Designing a minibinder against a rubrerythrin-domain protein

The target is a rubrerythrin diiron-binding domain-containing protein from Spirochaetota: MSKYNFDDILLFAVNIEKNGENFYRNFANKFKDETINALFVFLADQEVEHSRYFSELLQSVQTFDTDNGNYNDEYFAYLRAFVDNAIFNQNKNNEISNSINSIVDVLDFALQMESDSITFYSELKLFMNQKDISKVDIIIDEEKKHFRKLYELKSKYNTK

The starting binder has 82 residues: DATELIYFLVVFYFRFDDADDMEFLADAIAALDEAVRRGEDVGDALAEFFGRNAEAAERALGRLRRENPDVLRRFFRSLREQ

A model of the two together, with the target as the first chain:
């Protein structure tokens, strides 16, 4: 059976973050709505911050134990499928960007992307030594805080 | 520039954890979004919103002056140029 290695896991993380930034950055100026544009620019800037922090974390991680007893080739196949599906959904939204017509649509998309990131980073901890898990928890906590604030902002548009 | 004004409010909404400031900023963002949808002057809409909510605006702007005075100066410059 094929085995995933550390570079494959890094590529999963890079692909999620890079596709998120690319979507927000590339489409920020394509919307006629000033608020949607402002949100996309902000969200793109946040993806850059998360990507930089994650890259620095991954450079500091000395070990991934892909043969650890809590996971196997089937589990890596699941992670690959999860990442591919998240990227597919991001790319599909890029192809049908005209379906994003309101602030609620932008916030719903952003909430989905934050949720996917939280899920991926939570799964990533299964490959890490205990000392490195706390570093990933910092990222997860930031993403969860972001999710809460996005959701609360969306509630201002749902009261109509 | 309406995009710059709204971006500024979004940055502060995600930056500050005080519930009253967050609620004021979220309401300000929503008010500007409505003004954009109606084709109204965004700078005038923001000034009117601050005026109707003067106490909350003074709290939020006071915090901004202490923590990010250069950003506050850019914000007001952009507002006056609308």
């Amino acid at each position: 059976m094929s085995k995933y290695n550390f570079d494959d896991i890094l590529l999963f993380a890079v692909n999620i973050e890079k596709n998120g930034e690319n979507f927000y950055r590339n489409f920020a100026n394509k919307f006629k709505d000033e608020t949607i544009n402002a949100l996309f620019v902000f969200l793109a800037d946040q993806e850059v911050e998360h990507s930089r922090y994650f890259s620095e974390l991954l450079q500091s991680v000395q070990t991934f134990d892909t043969d650890n007893g809590n996971y196997n080739d089937e589990y890596f196949a699941y992670l690959r499928a999860f990442v591919d599906n998240a990227i597919f959904n991001q790319n599909k939204n890029n192809e049908i960007s005209n379906s994003i017509n309101s602030i609620v649509d932008v916030l719903d998309f952003a909430l989905q992307m934050e949720s996917d990131s939280i899920t991926f980073y939570s799964e990533l901890k299964l490959f890490m030594n205990q000392k490195d898990i706390s570093k990933v928890d910092i990222i997860i906590d930031e993403e969860k805080k972001h999710f809460r604030k996005l959701y609360e902002l969306k509630s201002k548009y749902n009261t109509k | 520039d309406a995009t710059e004004l709204i971006y500024f409010l979004v940055v502060f909404y995600f930056r500050f954890d005080d519930a009253d400031d967050m609620e004021f900023l979220a309401d300000a963002i929503a008010a500007l979004d409505e003004a954009v949808r109606r084709g109204e002057d965004v700078g005038d809409a923001l000034a009117e919103f601050f005026g109707r909510n003067a106490e909350a605006a003074e709290r939020a702007l006071g915090r901004l002056r202490r923590e990010n005075p250069d950003v506050l100066r850019r914000f007001f410059r952009s507002l006056r140029e609308q």

The site spans two mostly helical stretches of the target, Asp33 to Gln46 and Lys145 to Tyr157, together with Ile103. The binder meets it mainly through its first two helices. All structures and binding outcomes here are computational estimates, and none has been measured. Each variant is built on the best design so far, called the template, and compared with it. Every swap is in the binder.

1. Does E23I weaken the interaction between the binder and the target? Prediction: Yes, it weakens the interaction greatly. In the template, Glu23 on the binder's second helix forms a salt bridge with the target's Lys156. With isoleucine there, the binder has no reliable modelled placement on the target. A branched hydrocarbon offers nothing to a lysine's charge, so this position probably prefers an acidic, or at least polar, side chain. The starting design remains the template.

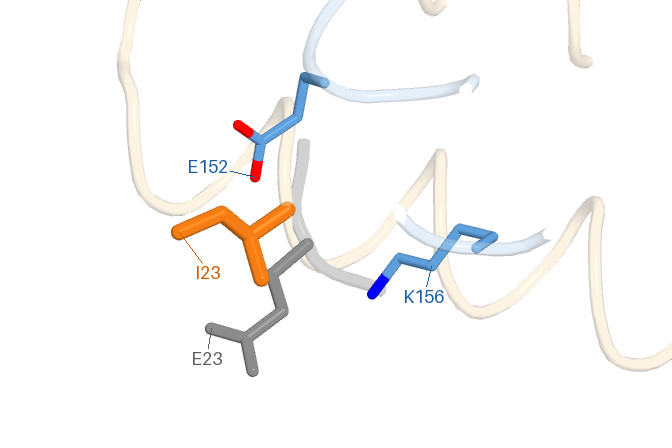
E23I beside the target's Glu152 and Lys156, with the old side chain gray, the new one orange and target residues blue, as in all the close-ups. Throughout, dashed lines are the polar contacts of just the one model drawn; the text goes by what most predictions agree on, which may be fewer bonds.

2. Is the variant with I6P and Y13Q likely to gain or lose affinity? Prediction: Likely to lose a great deal. Both positions lie in the binder's first helix. Ile6 rests against the target's Glu34, Thr35 and Ala38, while Tyr13 lies against the target's Lys149 and Leu153 and hydrogen-bonds to the backbone of both. The variant's position on the target is uncertain. Proline tends to break a helix, and glutamine lacks tyrosine's reach and flat ring, so either swap could be responsible. Neither is kept.

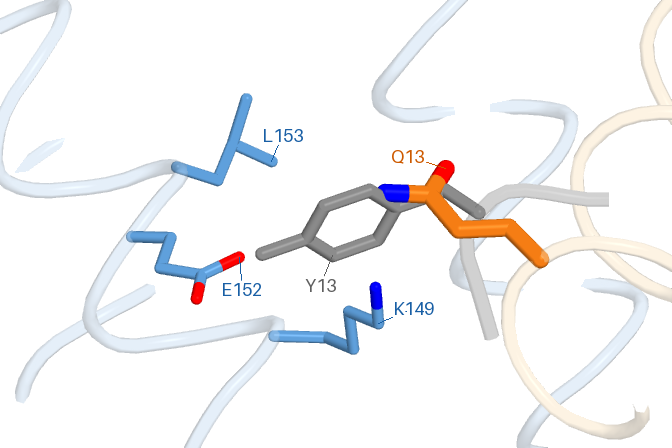
Y13Q, with the target's Lys149, Glu152 and Leu153.

3. Imagine a binder that differs from the template only by M22D. How would its affinity compare? Prediction: Much lower. Met22, in the binder's second helix, leans on the target's Lys149, and the aspartate variant yields no dependable complex. An acid beside a lysine may look attractive, but much of a lysine side chain is hydrocarbon. Methionine probably covers that portion in a way a charged group cannot. Met22 stays.

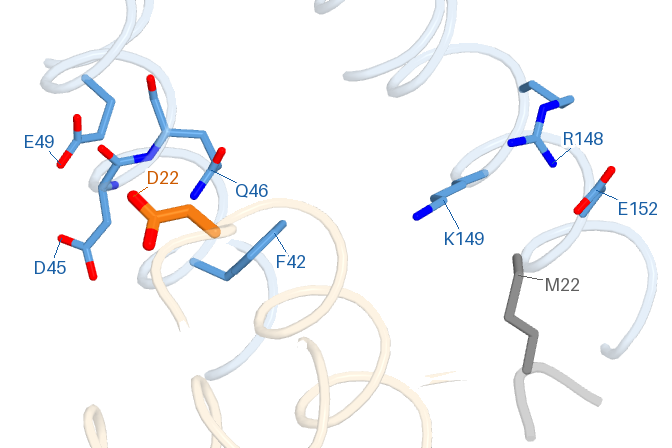
M22D overlaid on the template's pose, with target residues including Arg148, Lys149 and Glu152.

4. How does F14W look for binding? Prediction: Very poor; binding deteriorates sharply. Phe14, in the binder's first helix, nestles among the target's Phe42, His146, Lys149 and Leu150, touching both stretches of the site, and its backbone hydrogen-bonds to Lys149. With tryptophan, no convincing bound arrangement emerges. The likely reading is that this pocket fits a phenyl ring closely and cannot take the bulkier indole. The template keeps Phe14.

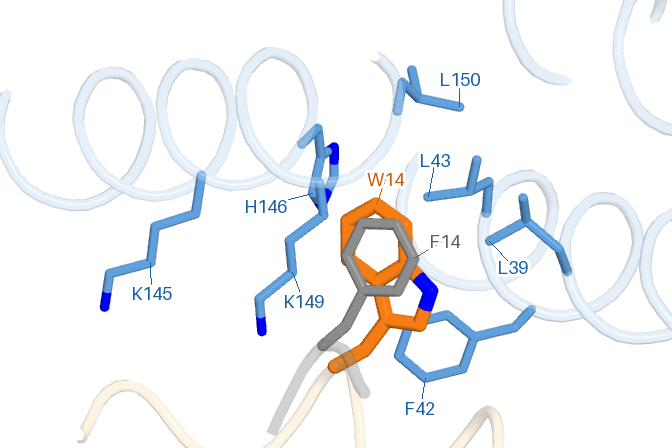
F14W amid target residues including Phe42, His146, Lys149 and Leu150.

5. Does the variant with T3A and E23D retain, exceed or fall short of the template's binding? Prediction: It exceeds it. Thr3, near the start of the binder's first helix, hydrogen-bonds to the target's Glu34 and touches its Asn37 and Ala38, whereas Ala3 only rests against Glu34. The binder's Asp23 just grazes the target's Lys156, where Glu23 made a salt bridge. These thinner contacts do not explain the gain, and neither swap can be credited alone. Alanine may steady the helix, and aspartate preserves the negative charge that isoleucine removed, which may matter more than one particular bridge. This variant becomes the template.

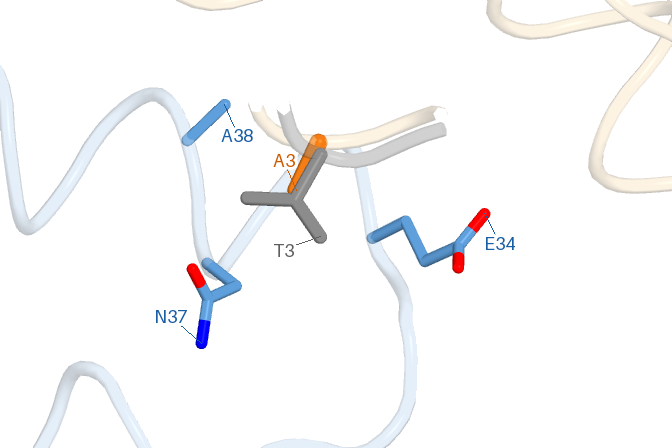
T3A, with the target's Glu34, Asn37 and Ala38.

6. Would moving to the variant with A3S and E58R improve our hit? Prediction: No, it is a setback for binding. The binder's Ser3 touches the target's Glu34 just as alanine does, but the neighboring Ala2 loses its contact with that glutamate. Position 58, in the binder's fourth helix, has no consistent contact with the target as either glutamate or arginine. Serine's weaker helix preference could loosen the binder's tip, or the charge reversal could act indirectly; the two cannot be separated here. Both swaps are dropped.

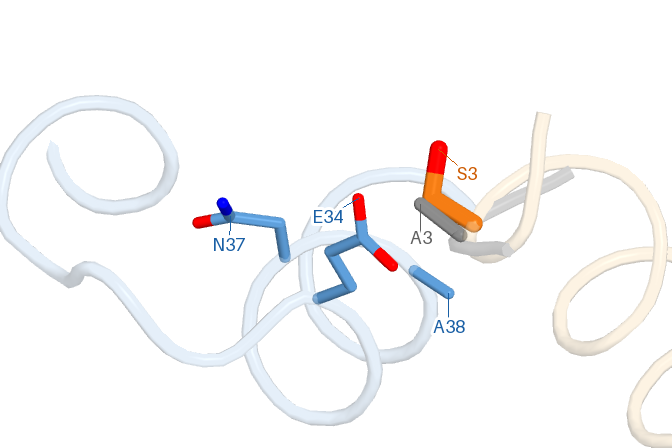
A3S, with the target's Glu34, Asn37 and Ala38.

7. Does D27W weaken the interaction with the target? Prediction: Yes, severely. Asp27 sits one turn beyond Asp23 on the binder's second helix and forms a salt bridge with the target's Lys156. The tryptophan variant cannot be placed on the target with any certainty. The swap removes a complementary charge and adds a large ring, and either change may be what unsettles the complex. Asp27 stays.

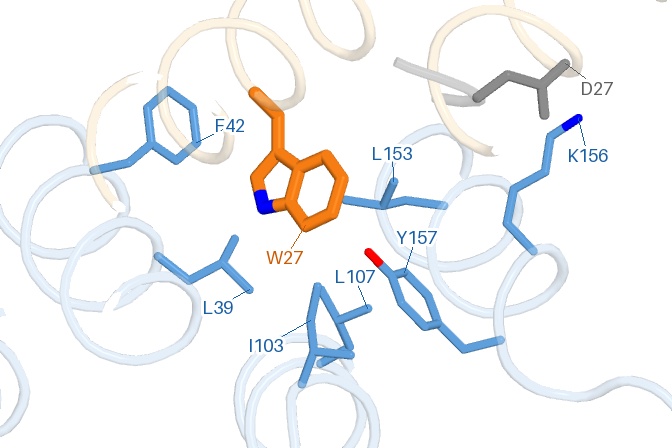
D27W overlaid on the template's pose, with target residues including Leu153, Lys156 and Tyr157.

8. Is the M22E variant likely to gain or lose affinity? Prediction: Likely to lose it, by a wide margin. Glutamate is closer than aspartate to methionine's length, yet replacing the binder's Met22, which lies against the target's Lys149, again leaves no trustworthy bound model. Since both acids fare badly, the problem seems to be putting charge where a nonpolar side chain packs, more than a lack of reach. The template is unchanged.

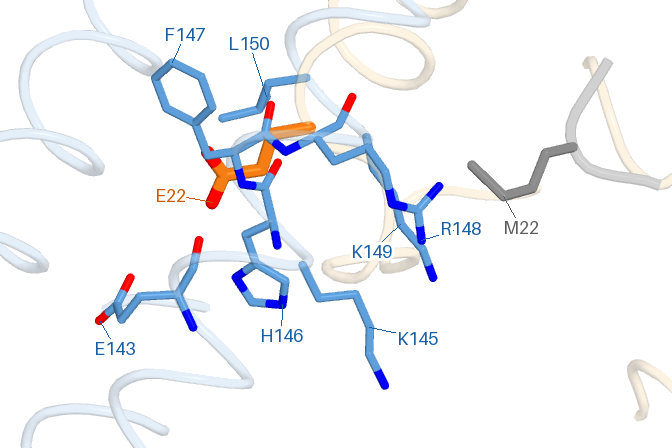
M22E overlaid on the template's pose, with target residues including His146, Arg148 and Lys149.

9. Imagine a binder that differs from the template only by V10L and V11K. How would its affinity compare? Prediction: Higher. In the binder's first helix, Leu10 meets the same target residues as valine, Leu39 and Phe42. Lys11 only brushes Phe42, which Val11 packed against. Elsewhere, the binder's Tyr7 now also packs against the target's Asp45, and the binder's Asp1 comes near the like-charged Glu34 of the target. Leucine may fill the nonpolar patch better, and both new residues favor a helix more than valine does, but their shares in the gain are unknown. Both swaps enter the template.

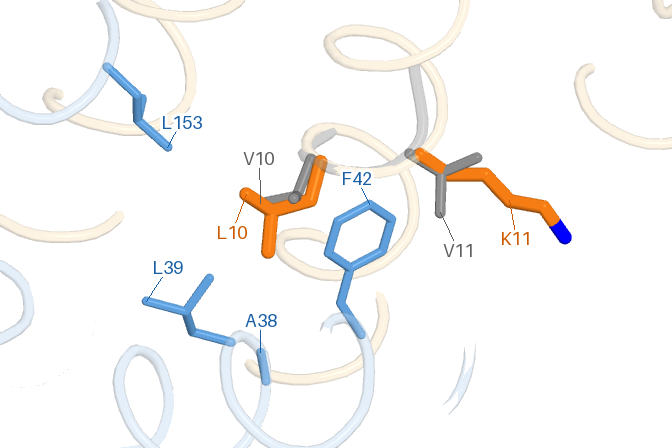
V10L and V11K, with the target's Ala38, Leu39, Phe42 and Leu153.

10. How does the pairing of Y7F and F14L look for binding? Prediction: Poor; binding deteriorates greatly. The binder's Tyr7 lies across the target's Val41, Phe42 and Asp45 and hydrogen-bonds to Asp45, using a hydroxyl that phenylalanine lacks. Leucine at 14 takes the aromatic ring away from the target's pocket around Phe42 and Leu150. The variant settles into no clear binding mode. A need for phenylalanine's exact shape would fit both this result and F14W, although the missing hydroxyl could equally be the cause here. Neither swap is kept.

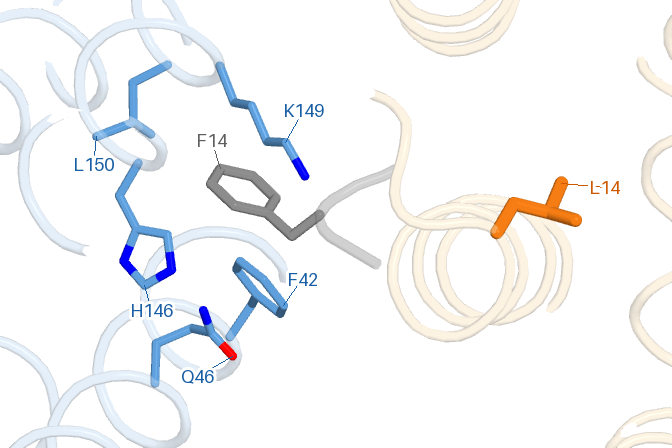
F14L overlaid on the template's pose, with target residues including Phe42, His146 and Leu150.

11. Does the A30E variant retain, exceed or fall short of the template's binding? Prediction: It falls far short. Ala30, on the binder's second helix, touches the target's Tyr157. Glutamate instead forms a salt bridge with the target's Lys156, and the binder shifts. Its Ile6 trades the target's Thr35 for Glu34, and its Leu10 and Phe14 pick up the target's Ala38 and Leu39, respectively. Meanwhile the binder's Tyr13 loses both hydrogen bonds to the backbone of the target's Lys149 and Leu153. The new charge pair apparently comes at the expense of a better overall fit, and the swap is set aside.

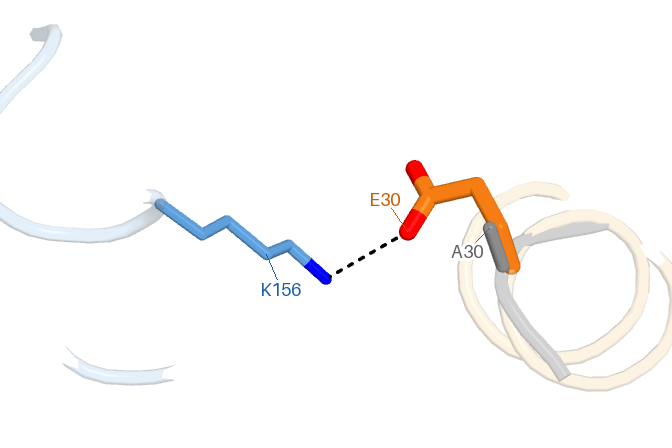
A30E beside the target's Lys156, with the template overlaid on the variant's pose.

12. Would moving to the S78A variant improve our hit? Prediction: No, it is a lateral change, with binding about the same. Position 78 lies in the binder's fifth helix, and neither serine nor alanine there keeps up any contact with the target. A small change away from the interface plausibly has little to act on. The template retains Ser78.

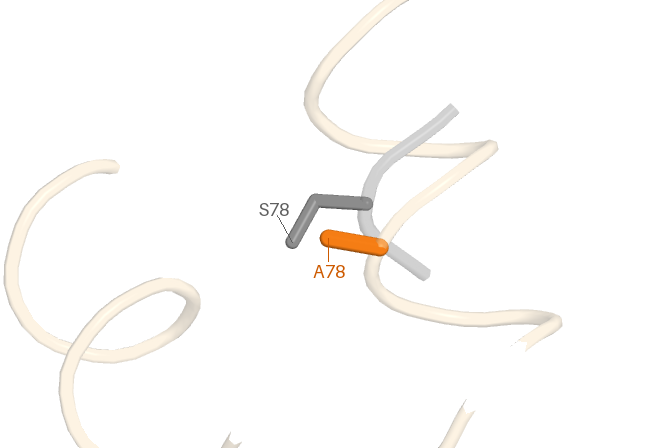
S78A, with no target residue near enough to be drawn.

13. Does R15L weaken the interaction with the target? Prediction: No, the interaction tightens. At the end of the binder's first helix, arginine and leucine alike make only glancing contact with the target's Lys149. The one other change is a lost contact between the binder's Asp33 and the target's Tyr157, so the contacts do not account for the gain. Removing a positive charge near a target lysine may help, but that is conjecture. Leu15 joins the template.

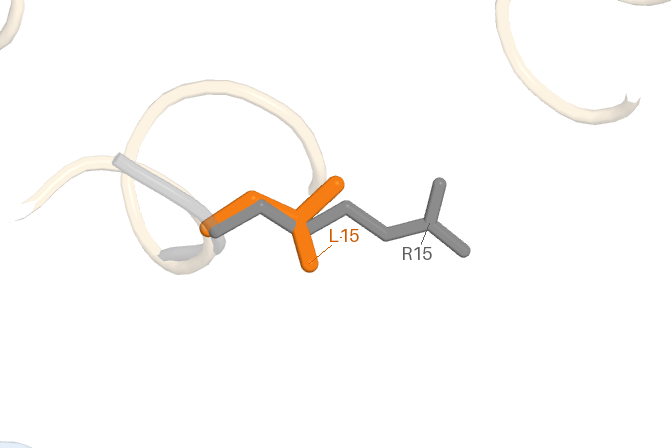
R15L, with no target residue near enough to be drawn.

14. Is the A26Y variant likely to gain or lose affinity? Prediction: Likely to lose it. Ala26, on the binder's second helix, sits against the target's Lys156. Tyrosine reaches further, touching the target's Leu153, Lys156 and Tyr157 and hydrogen-bonding to the backbone of Lys156. However, the binder's Asp27 loses its salt bridge to that lysine, and the binder's Asp33 no longer packs against the target's Thr35. The large ring seems to make its own contacts by disturbing those of its neighbors. Ala26 stays.

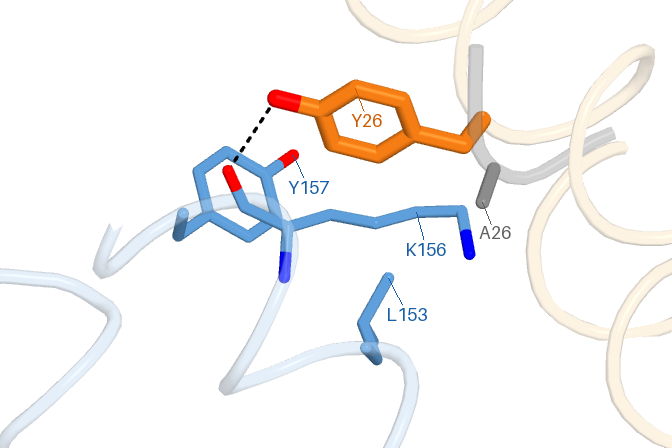
A26Y, with the target's Leu153, Lys156 and Tyr157.

15. Imagine a binder that differs from the template only by A30V. How would its affinity compare? Prediction: Higher. In the current template, the binder's Ala30 scarcely reaches the target's Tyr157, whereas valine packs against both Lys156 and Tyr157. The binder's Ile29 also gains contact with the target's Leu153, and the binder's Asp33 gains a hydrogen bond to Tyr157. A modest nonpolar enlargement appears to fill the gap without the displacement seen with glutamate. The swap is carried forward.

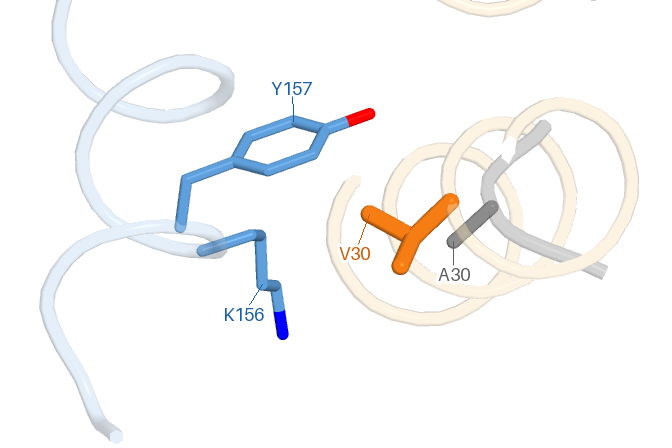
A30V, with the target's Lys156 and Tyr157.

The best design overall carries T3A, V10L, V11K, R15L, E23D and A30V. It is predicted to bind far better than the starting binder, and its modelled interface is a confident one. Its sequence is: DAAELIYFLLKFYFLFDDADDMDFLADAIVALDEAVRRGEDVGDALAEFFGRNAEAAERALGRLRRENPDVLRRFFRSLREQ

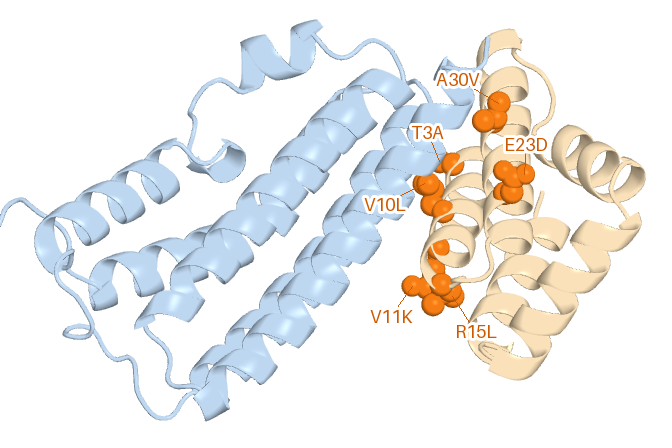
The final complex, with the target pale blue, the binder pale orange and the side chains that differ from the start shown as orange spheres.

What does this target want from a binder? On the binder's first helix, the predictions favor nonpolar and aromatic side chains: Ile6 against the target's Thr35 and Ala38, Leu10 against its Leu39 and Phe42, and Phe14 in the pocket formed by its Phe42, His146, Lys149 and Leu150. The binder's Tyr7 and Tyr13 add hydrogen bonds, to the target's Asp45 and to the backbone of its Lys149 and Leu153, respectively. Of these positions, only 14 is varied on its own, so support for the others is less direct.

Around the target's two lysines, the predictions favor a mix of packing and charge. Lys149 is met by the binder's nonpolar Met22 and by a salt bridge from its Asp17. Lys156 is met by the binder's Asp23 and Asp27, both forming salt bridges in the final model, with a small residue at 26 and a compact nonpolar one at 30, where valine also reaches the target's Tyr157.

The predictions argue against acids at binder positions 22 and 30, nonpolar replacements for the acids at 23 and 27, and oversized rings at 14 and 26. A new salt bridge or hydrogen bond appears to be a poor bargain when it displaces contacts already in place.